Mutating a minibinder against CutA

The binder, a helical protein of 89 residues, covers a mixed surface on the bacterial divalent-cation tolerance protein CutA. This patch combines the charged start of a helix, aromatic side chains on strands, and a loop with backbone groups open to hydrogen bonding.

Target sequence: MTRVPEPAAPTATEDHVVVVLCTAPSREVAAALAEGAVRARLAACVNLVEGVRSFYMWDGALCDELEVQLVLKTTRAHAPALSAHLAHAHPYDVPEVLVLDTDPVSSSAAYQRFVRDGVG

Starting binder: GRELDELYEALKKAPEDERYELAKEFLRKEGKKSHRSRESAGFVFVMLVNENPTAESYDRAERILRSDLGDPELAARFIRRIEEIREAQ

This is the structural model for those sequences.
Amino acid sequence: MTRVPEPAAPTATEDHVVVVLCTAPSREVAAALAEGAVRARLAACVNLVEGVRSFYMWDGALCDELEVQLVLKTTRAHAPALSAHLAHAHPYDVPEVLVLDTDPVSSSAAYQRFVRDGVG
Amino acid sequence: GRELDELYEALKKAPEDERYELAKEFLRKEGKKSHRSRESAGFVFVMLVNENPTAESYDRAERILRSDLGDPELAARFIRRIEEIREAQ
Repeated sequence: MTRVPEPAAPTATEDHVVVVLCTAPSREVAAALAEGAVRARLAACVNLVEGVRSFYMWDGALCDELEVQLVLKTTRAHAPALSAHLAHAHPYDVPEVLVLDTDPVSSSAAYQRFVRDGVG
Repeated sequence: GRELDELYEALKKAPEDERYELAKEFLRKEGKKSHRSRESAGFVFVMLVNENPTAESYDRAERILRSDLGDPELAARFIRRIEEIREAQ
């Protein structure tokens, strides 16, 4: 008896916890981005780190700016939607949005469950 | 930046009817120093509308963005964001 192929399920890595880094030009903008991401269930938790001094080249000029770093926790499955949400909601046309993997073996199992339960 | 954070603190303390003039003055003084500053200064109007979404707020923010931002495509992007806020009401 041959089993009918089912649609491919998301891989185990789709529930994998990832960290997203994003910077904002002010405390108020960072808070708005954080609130929006959590309310949309695209991130389970967002840390805001103030006092970040960013150096970068833009339009041929060296920039030196105070910014706020967002550290967002989500899953690999939701990271594309979170990234799109941040880019849409952000004042910058090209904001920093970077996705970093985590180690599922060494990371807190309970916290990983919290993240998975907080999104979708 | 420091100037933008100071603007947001001032906006919290200002009477509602003065907030758009404060944001417009910031745009004229600070917002055109770089593309990033223009983006940040223009976005203040999206934030003000989101805080108090009324017919008057949509019209005022859109007029200022069209007349003062100095970048029509950027203004259109922020105006689309304001239209989304309006539609969500």

All structures and outcomes here are a model's predictions, and none was measured in a laboratory.

The binder's first helix lies along target Pro25 to Val29. Its third helix reaches from target Trp58 and Tyr92 across to Glu28 and Ala32, and its fifth meets target His88 to Pro91. Mutations always refer to the binder. Each mutant is made from the running best, initially the starting design, and compared with it.

R81M replaces a fifth-helix arginine that rests against target His88 and Ala89 and hydrogen bonds to their backbone. Computed binding drops sharply, and the binder can no longer be placed reliably. Methionine cannot donate side-chain hydrogen bonds, and its nonpolar bulk may be a poor neighbor for exposed backbone.

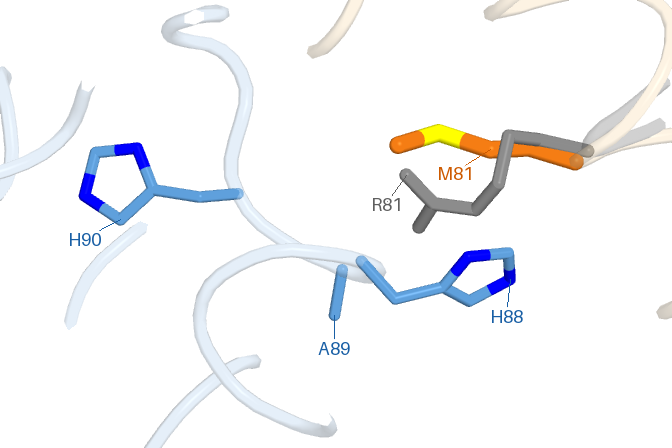
R81M, with the old side chain gray, the new one orange, and target His88, Ala89 and His90 blue. Throughout, dashed lines are the polar contacts of just the one model drawn; some don't hold up in repeat predictions, and the text doesn't count them.

G1Y+R81S changes the same arginine along with the first residue, whose backbone hydrogen bonds to that of target Pro25 and Leu66. Predicted binding is about unchanged. Tyr1 keeps the backbone bonds, which need no particular side chain, while Ser81 makes no lasting contact. A small polar residue may be tolerable at position 81, or the tyrosine may offset a loss.

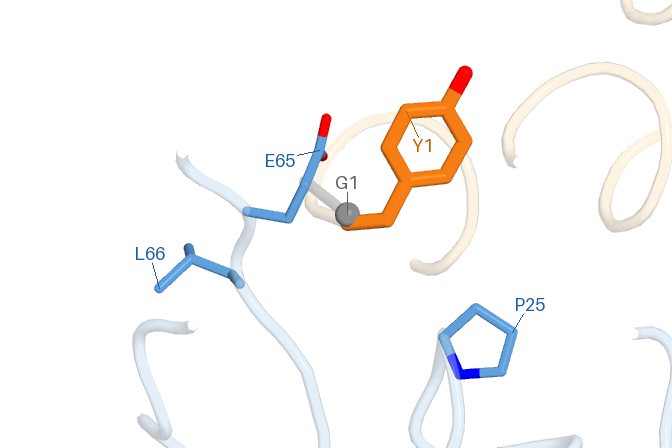
G1Y beside target Pro25, Glu65 and Leu66.

M47R puts a positive charge in the third helix, where methionine touches target Glu28 and Ala32. The calculation has no real preference, so Met47 stays. Arg47 lies against Glu28 and forms a salt bridge with it, perhaps just making up for the lost nonpolar contact with Ala32.

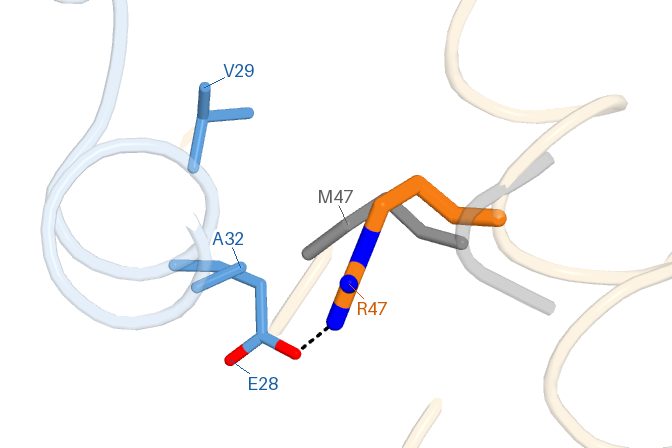
M47R near target Glu28, Val29 and Ala32.

M47Y offers the same spot, by target Glu28 and Ala32, an aromatic ring. It is strongly disfavored by the calculation. The binder sits differently, and Tyr47 finds no stable partner. A rigid ring probably cannot fit where flexible methionine and arginine can.

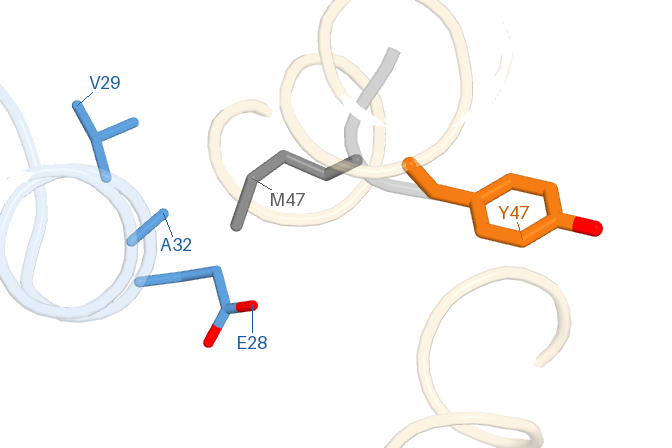
M47Y with target Glu28, Val29 and Ala32.

E9W+E84S replaces two glutamates: Glu9 forms a salt bridge with target Arg27, and Glu84 hydrogen bonds to target His88. The pair is predicted to weaken binding greatly, and no dependable arrangement of the complex emerges. Losing polar links on two helices could explain this, as could the bulky tryptophan.

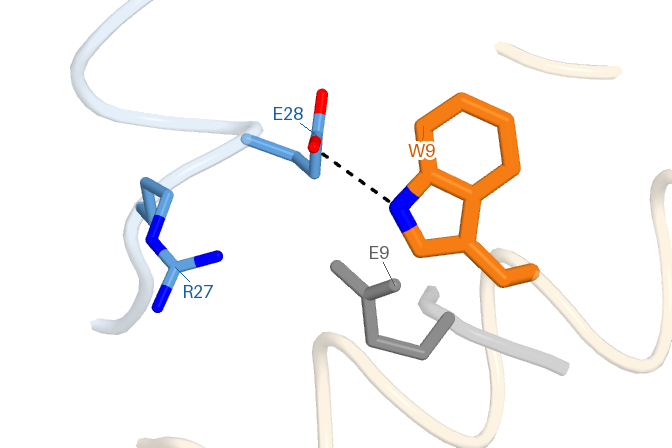
E9W beside target Arg27 and Glu28.

D5K+Y8E alters the first helix. Asp5 touches target Ser26 and Arg27 and hydrogen bonds to the latter's backbone, while Tyr8 covers target Ser26, Glu28 and Val29. Computed binding goes down. Lys5 loses hold of the target, and Glu8 hydrogen bonds to Ser26 but lies against Glu28. Each mutation brings a charge near a like one, so either may be responsible.

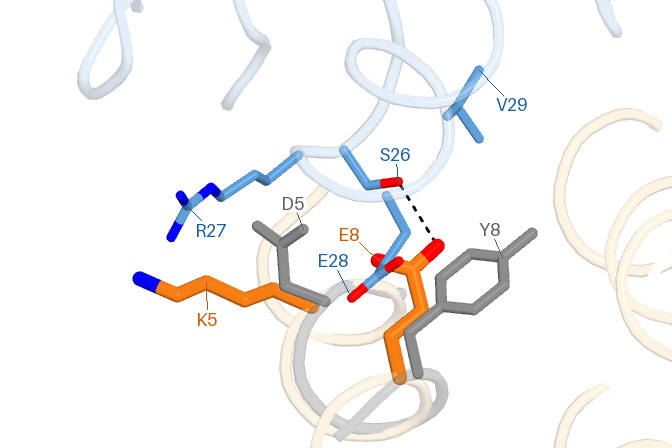
D5K+Y8E along target Ser26, Arg27, Glu28 and Val29.

Y8L+R36M changes that tyrosine together with Arg36, which leans on target Trp58 and Tyr92 and hydrogen bonds to the backbone of target Val94. The calculation disfavors this heavily. Leu8 reaches only target Glu28, and Met36 touches target Tyr56 and Tyr92 without the backbone bond. Both sites may need a polar group, though their effects cannot be separated here.

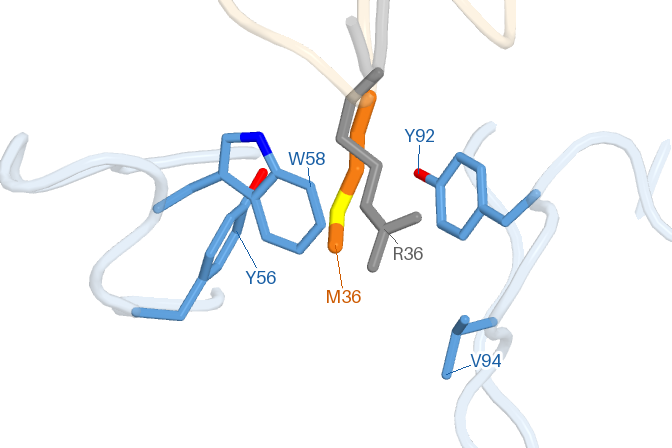
R36M among target Tyr56, Trp58, Tyr92 and Val94.

E6A+R81M replaces a glutamate that has no regular target contact, plus the arginine on target His88 and Ala89. Predicted binding falls steeply. Ala6 also stays clear of the target, and Met81 touches only Ala89, without hydrogen bonds. Since R81M alone fares similarly, it is the likely cause.

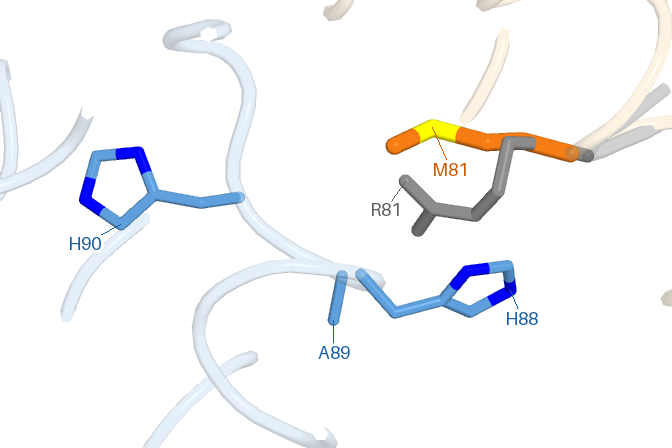
R81M near target His88, Ala89 and His90.

S40G removes a small third-helix side chain that sits against target Pro25. This is predicted to weaken binding severely, leaving the binder's placement uncertain. Glycine gives up the side-chain contact and tends to destabilize helices, which may unsettle the neighboring interface residues.

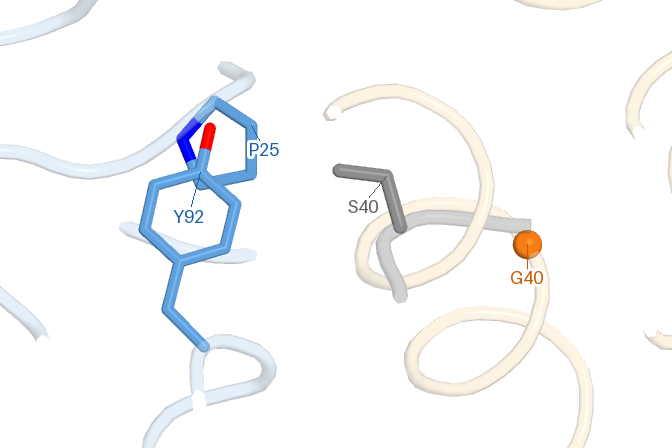
S40G, overlaid on the running best's pose, with target Pro25 and Tyr92.

Y8M changes only the tyrosine spanning target Ser26, Glu28 and Val29. Computed binding goes far down. Like leucine, Met8 keeps just the Glu28 contact, and binder Met47 also slips off target Ala32. Position 8 seems to need a side chain that engages Ser26 as well.

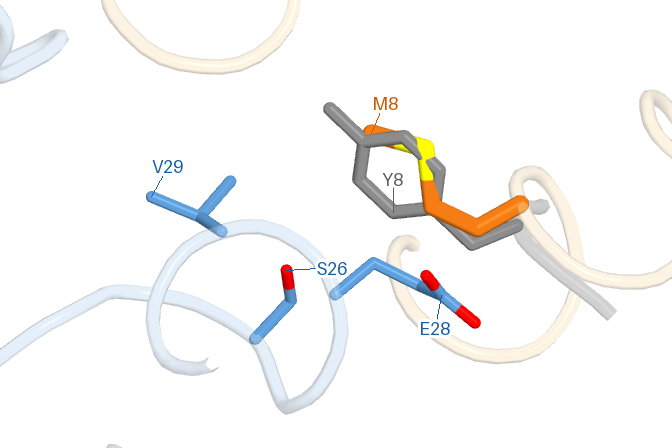
Y8M beside target Ser26, Glu28 and Val29.

G1S+Y8Q swaps that tyrosine for glutamine and puts serine at the terminus that bonds to target Pro25 and Leu66. It is predicted to strengthen binding and becomes the running best, so both mutations carry forward. Ser1 keeps the backbone bonds, and Gln8 hydrogen bonds to target Ser26 while resting on Glu28. Nearby, binder Lys12 settles against Glu28, and Met47 trades target Ala32 for Val29. Glutamine plausibly supplies the bond that glutamate made without the repulsion, although Ser1 may contribute too.

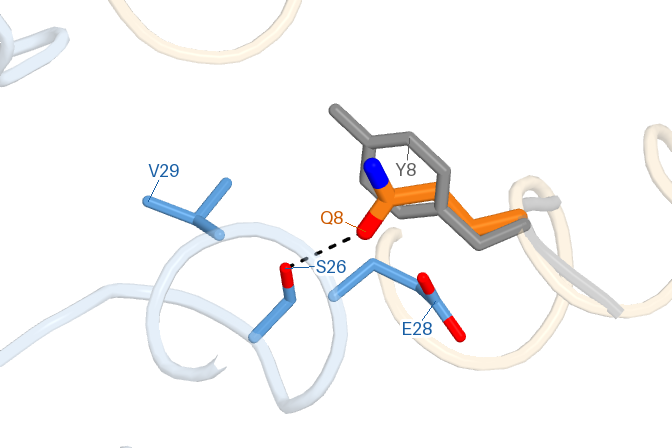
Y8Q beside target Ser26, Glu28 and Val29.

S40L+F43W enlarges two third-helix residues. Ser40 now only grazes target Pro25 and Tyr92, and Phe43 lies on target Val29 and Pro91. Computed binding holds about level, and neither mutation is kept. Leu40 presses on Pro25, Pro91 and Tyr92, while Trp43 retains the phenylalanine's partners. The added packing may be offset elsewhere, as binder Met47 leaves Val29 and Glu84 loses its bond to target His88.

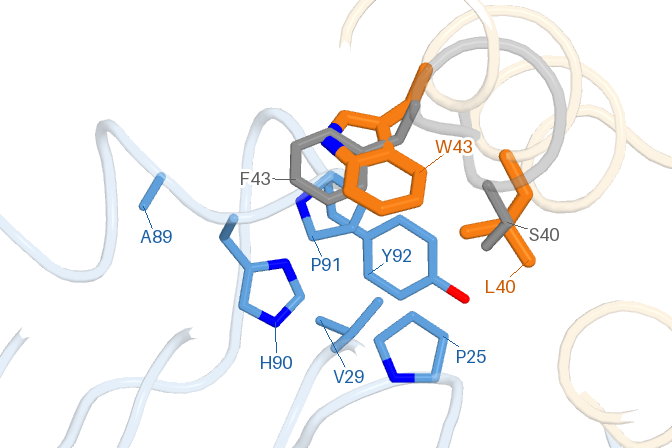
S40L+F43W with target Pro25, Val29, Pro91 and Tyr92.

M47P replaces the methionine now touching target Glu28 and Val29. The mutant is disfavored by the calculation. Pro47 makes no lasting contact, and the salt bridge from binder Glu9 to target Arg27 disappears. Proline probably lacks the reach and may also distort the helix.

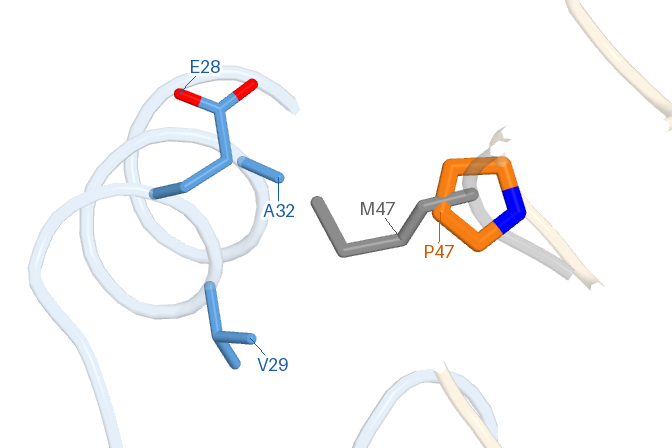
M47P near target Glu28, Val29 and Ala32.

L4E+R81Y changes the leucine that covers target Pro25 and Ser26, and the arginine on target His88 and Ala89. A large fall in computed binding follows. Glu4 keeps only Ser26, Tyr81 keeps only Ala89, and binder Gln8 loses its hydrogen bond. A charge probably suits the proline ring poorly, and tyrosine does not replace arginine's backbone bond, so both may cost something.

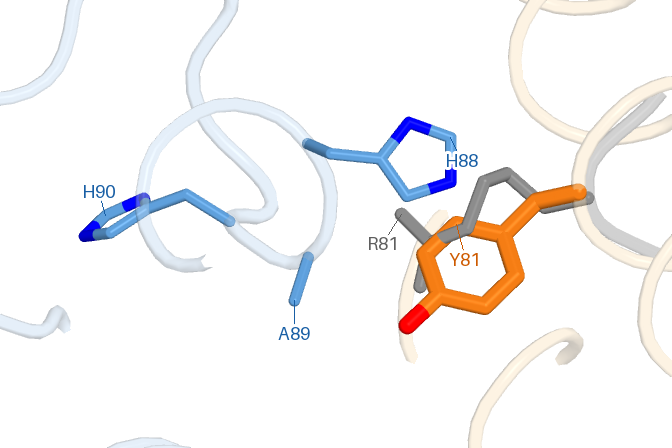
R81Y beside target His88, Ala89 and His90.

E39D+F78L shortens Glu39, which lies on target Tyr92 and hydrogen bonds to the backbone of Asp93, and replaces a phenylalanine that just brushes target Pro91. Binding is predicted to be much weaker. Asp39 preserves both contacts, and Leu78 has no steady partner. However, binder Arg36 loses target Trp58 and Val94, and Phe43 loses target Val29, while new polar contacts form with target Glu65 and Glu67. Contacts at the mutated sites explain little, though either change might shift the helices.

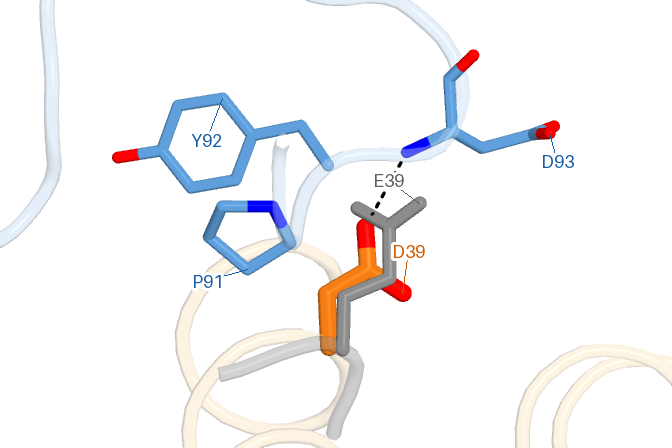
E39D with target Pro91, Tyr92 and Asp93.

L4G takes away the leucine side chain over target Pro25 and Ser26. The calculation strongly disfavors it. Gly4 hardly reaches Ser26, and binder Gln8 again loses its bond to that residue. Leucine likely provides nonpolar packing and keeps the first helix in position.

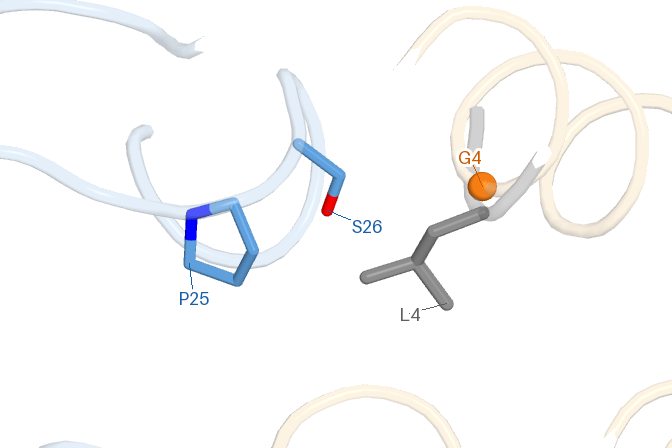
L4G beside target Pro25 and Ser26.

R36L+E84V puts nonpolar residues at two charged sites. Arg36 currently touches target Tyr56, Trp58 and Tyr92 and bonds to the Val94 backbone, while Glu84 bonds to target His88. Computed binding drops a long way. Leu36 retains only the two tyrosines, and Val84 is disengaged. The missing hydrogen bonds are a plausible cause, but neither mutation is isolated.

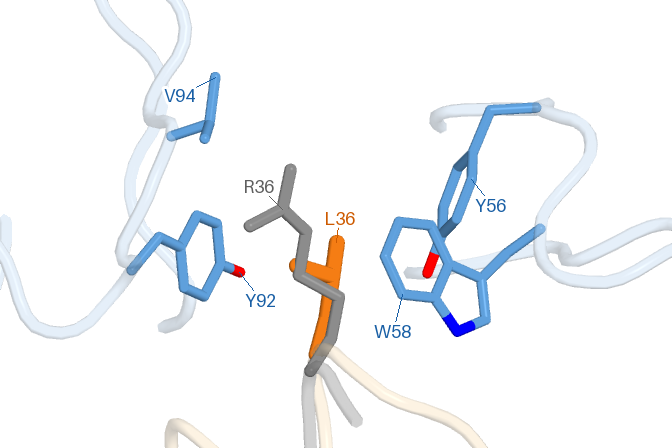
R36L among target Tyr56, Trp58, Tyr92 and Val94.

E39Q turns the glutamate on target Tyr92 and the Asp93 backbone into an amide of the same length. Computed binding goes up, making this mutant the running best. Gln39 keeps both contacts. Binder His35 gains a hydrogen bond to Asp93, and Arg81 gains one to the backbone of target Ala89, although Arg36 leaves target Trp58. Removing a negative charge beside Asp93 probably eases repulsion while preserving reach.

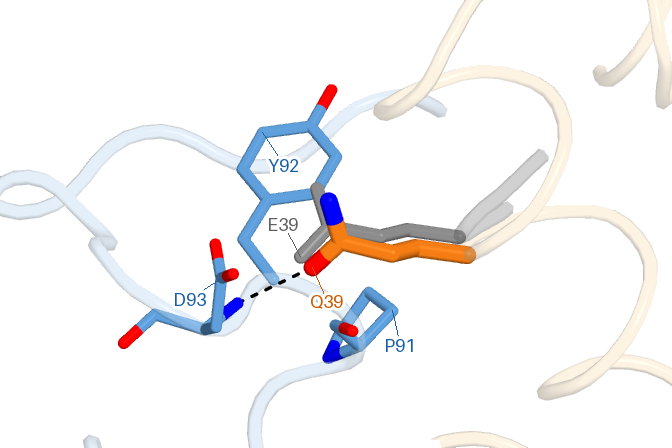
E39Q with target Pro91, Tyr92 and Asp93.

The best design overall carries G1S+Y8Q+E39Q. It is predicted to bind far more strongly than the starting design, with a confidently modelled interface.

Final binder: SRELDELQEALKKAPEDERYELAKEFLRKEGKKSHRSRQSAGFVFVMLVNENPTAESYDRAERILRSDLGDPELAARFIRRIEEIREAQ

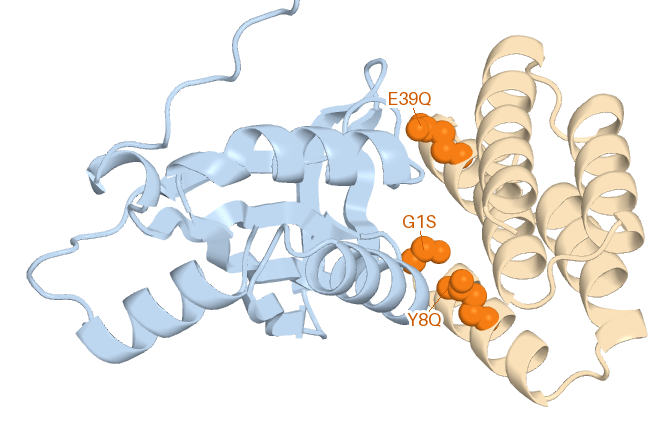
The whole final complex, with the target pale blue, the binder pale orange, and the side chains changed by G1S+Y8Q+E39Q as orange spheres.

Against this face of CutA, the predictions favor neutral hydrogen-bonding side chains at two sites beside target acids: binder Gln39 by Asp93 and, on the evidence of a double mutant, Gln8 by Ser26 and Glu28. They also favor nonpolar packing from binder Leu4 on target Pro25, an aromatic ring at position 43 over target Val29 and Pro91, and a long, flexible side chain at position 47. Binder Arg36, Arg77 and Arg81 hydrogen bond to the target backbone between His88 and Val94. These look worth keeping, although Arg77 is untested, Arg36 changes only in pairs, and serine at 81 is tolerated alongside G1Y. Evidence for binder Asp5 and Glu9 at target Arg27, and for Glu84 at target His88, likewise comes only from pairs. Position 1 works through its backbone and accepts varied side chains.

The calculations argue against glycine at binder positions 4 and 40, methionine at 8 and 81, and tyrosine or proline at 47. More tentatively, they disfavor nonpolar residues at 36 and new like charges beside target Arg27 and Glu28.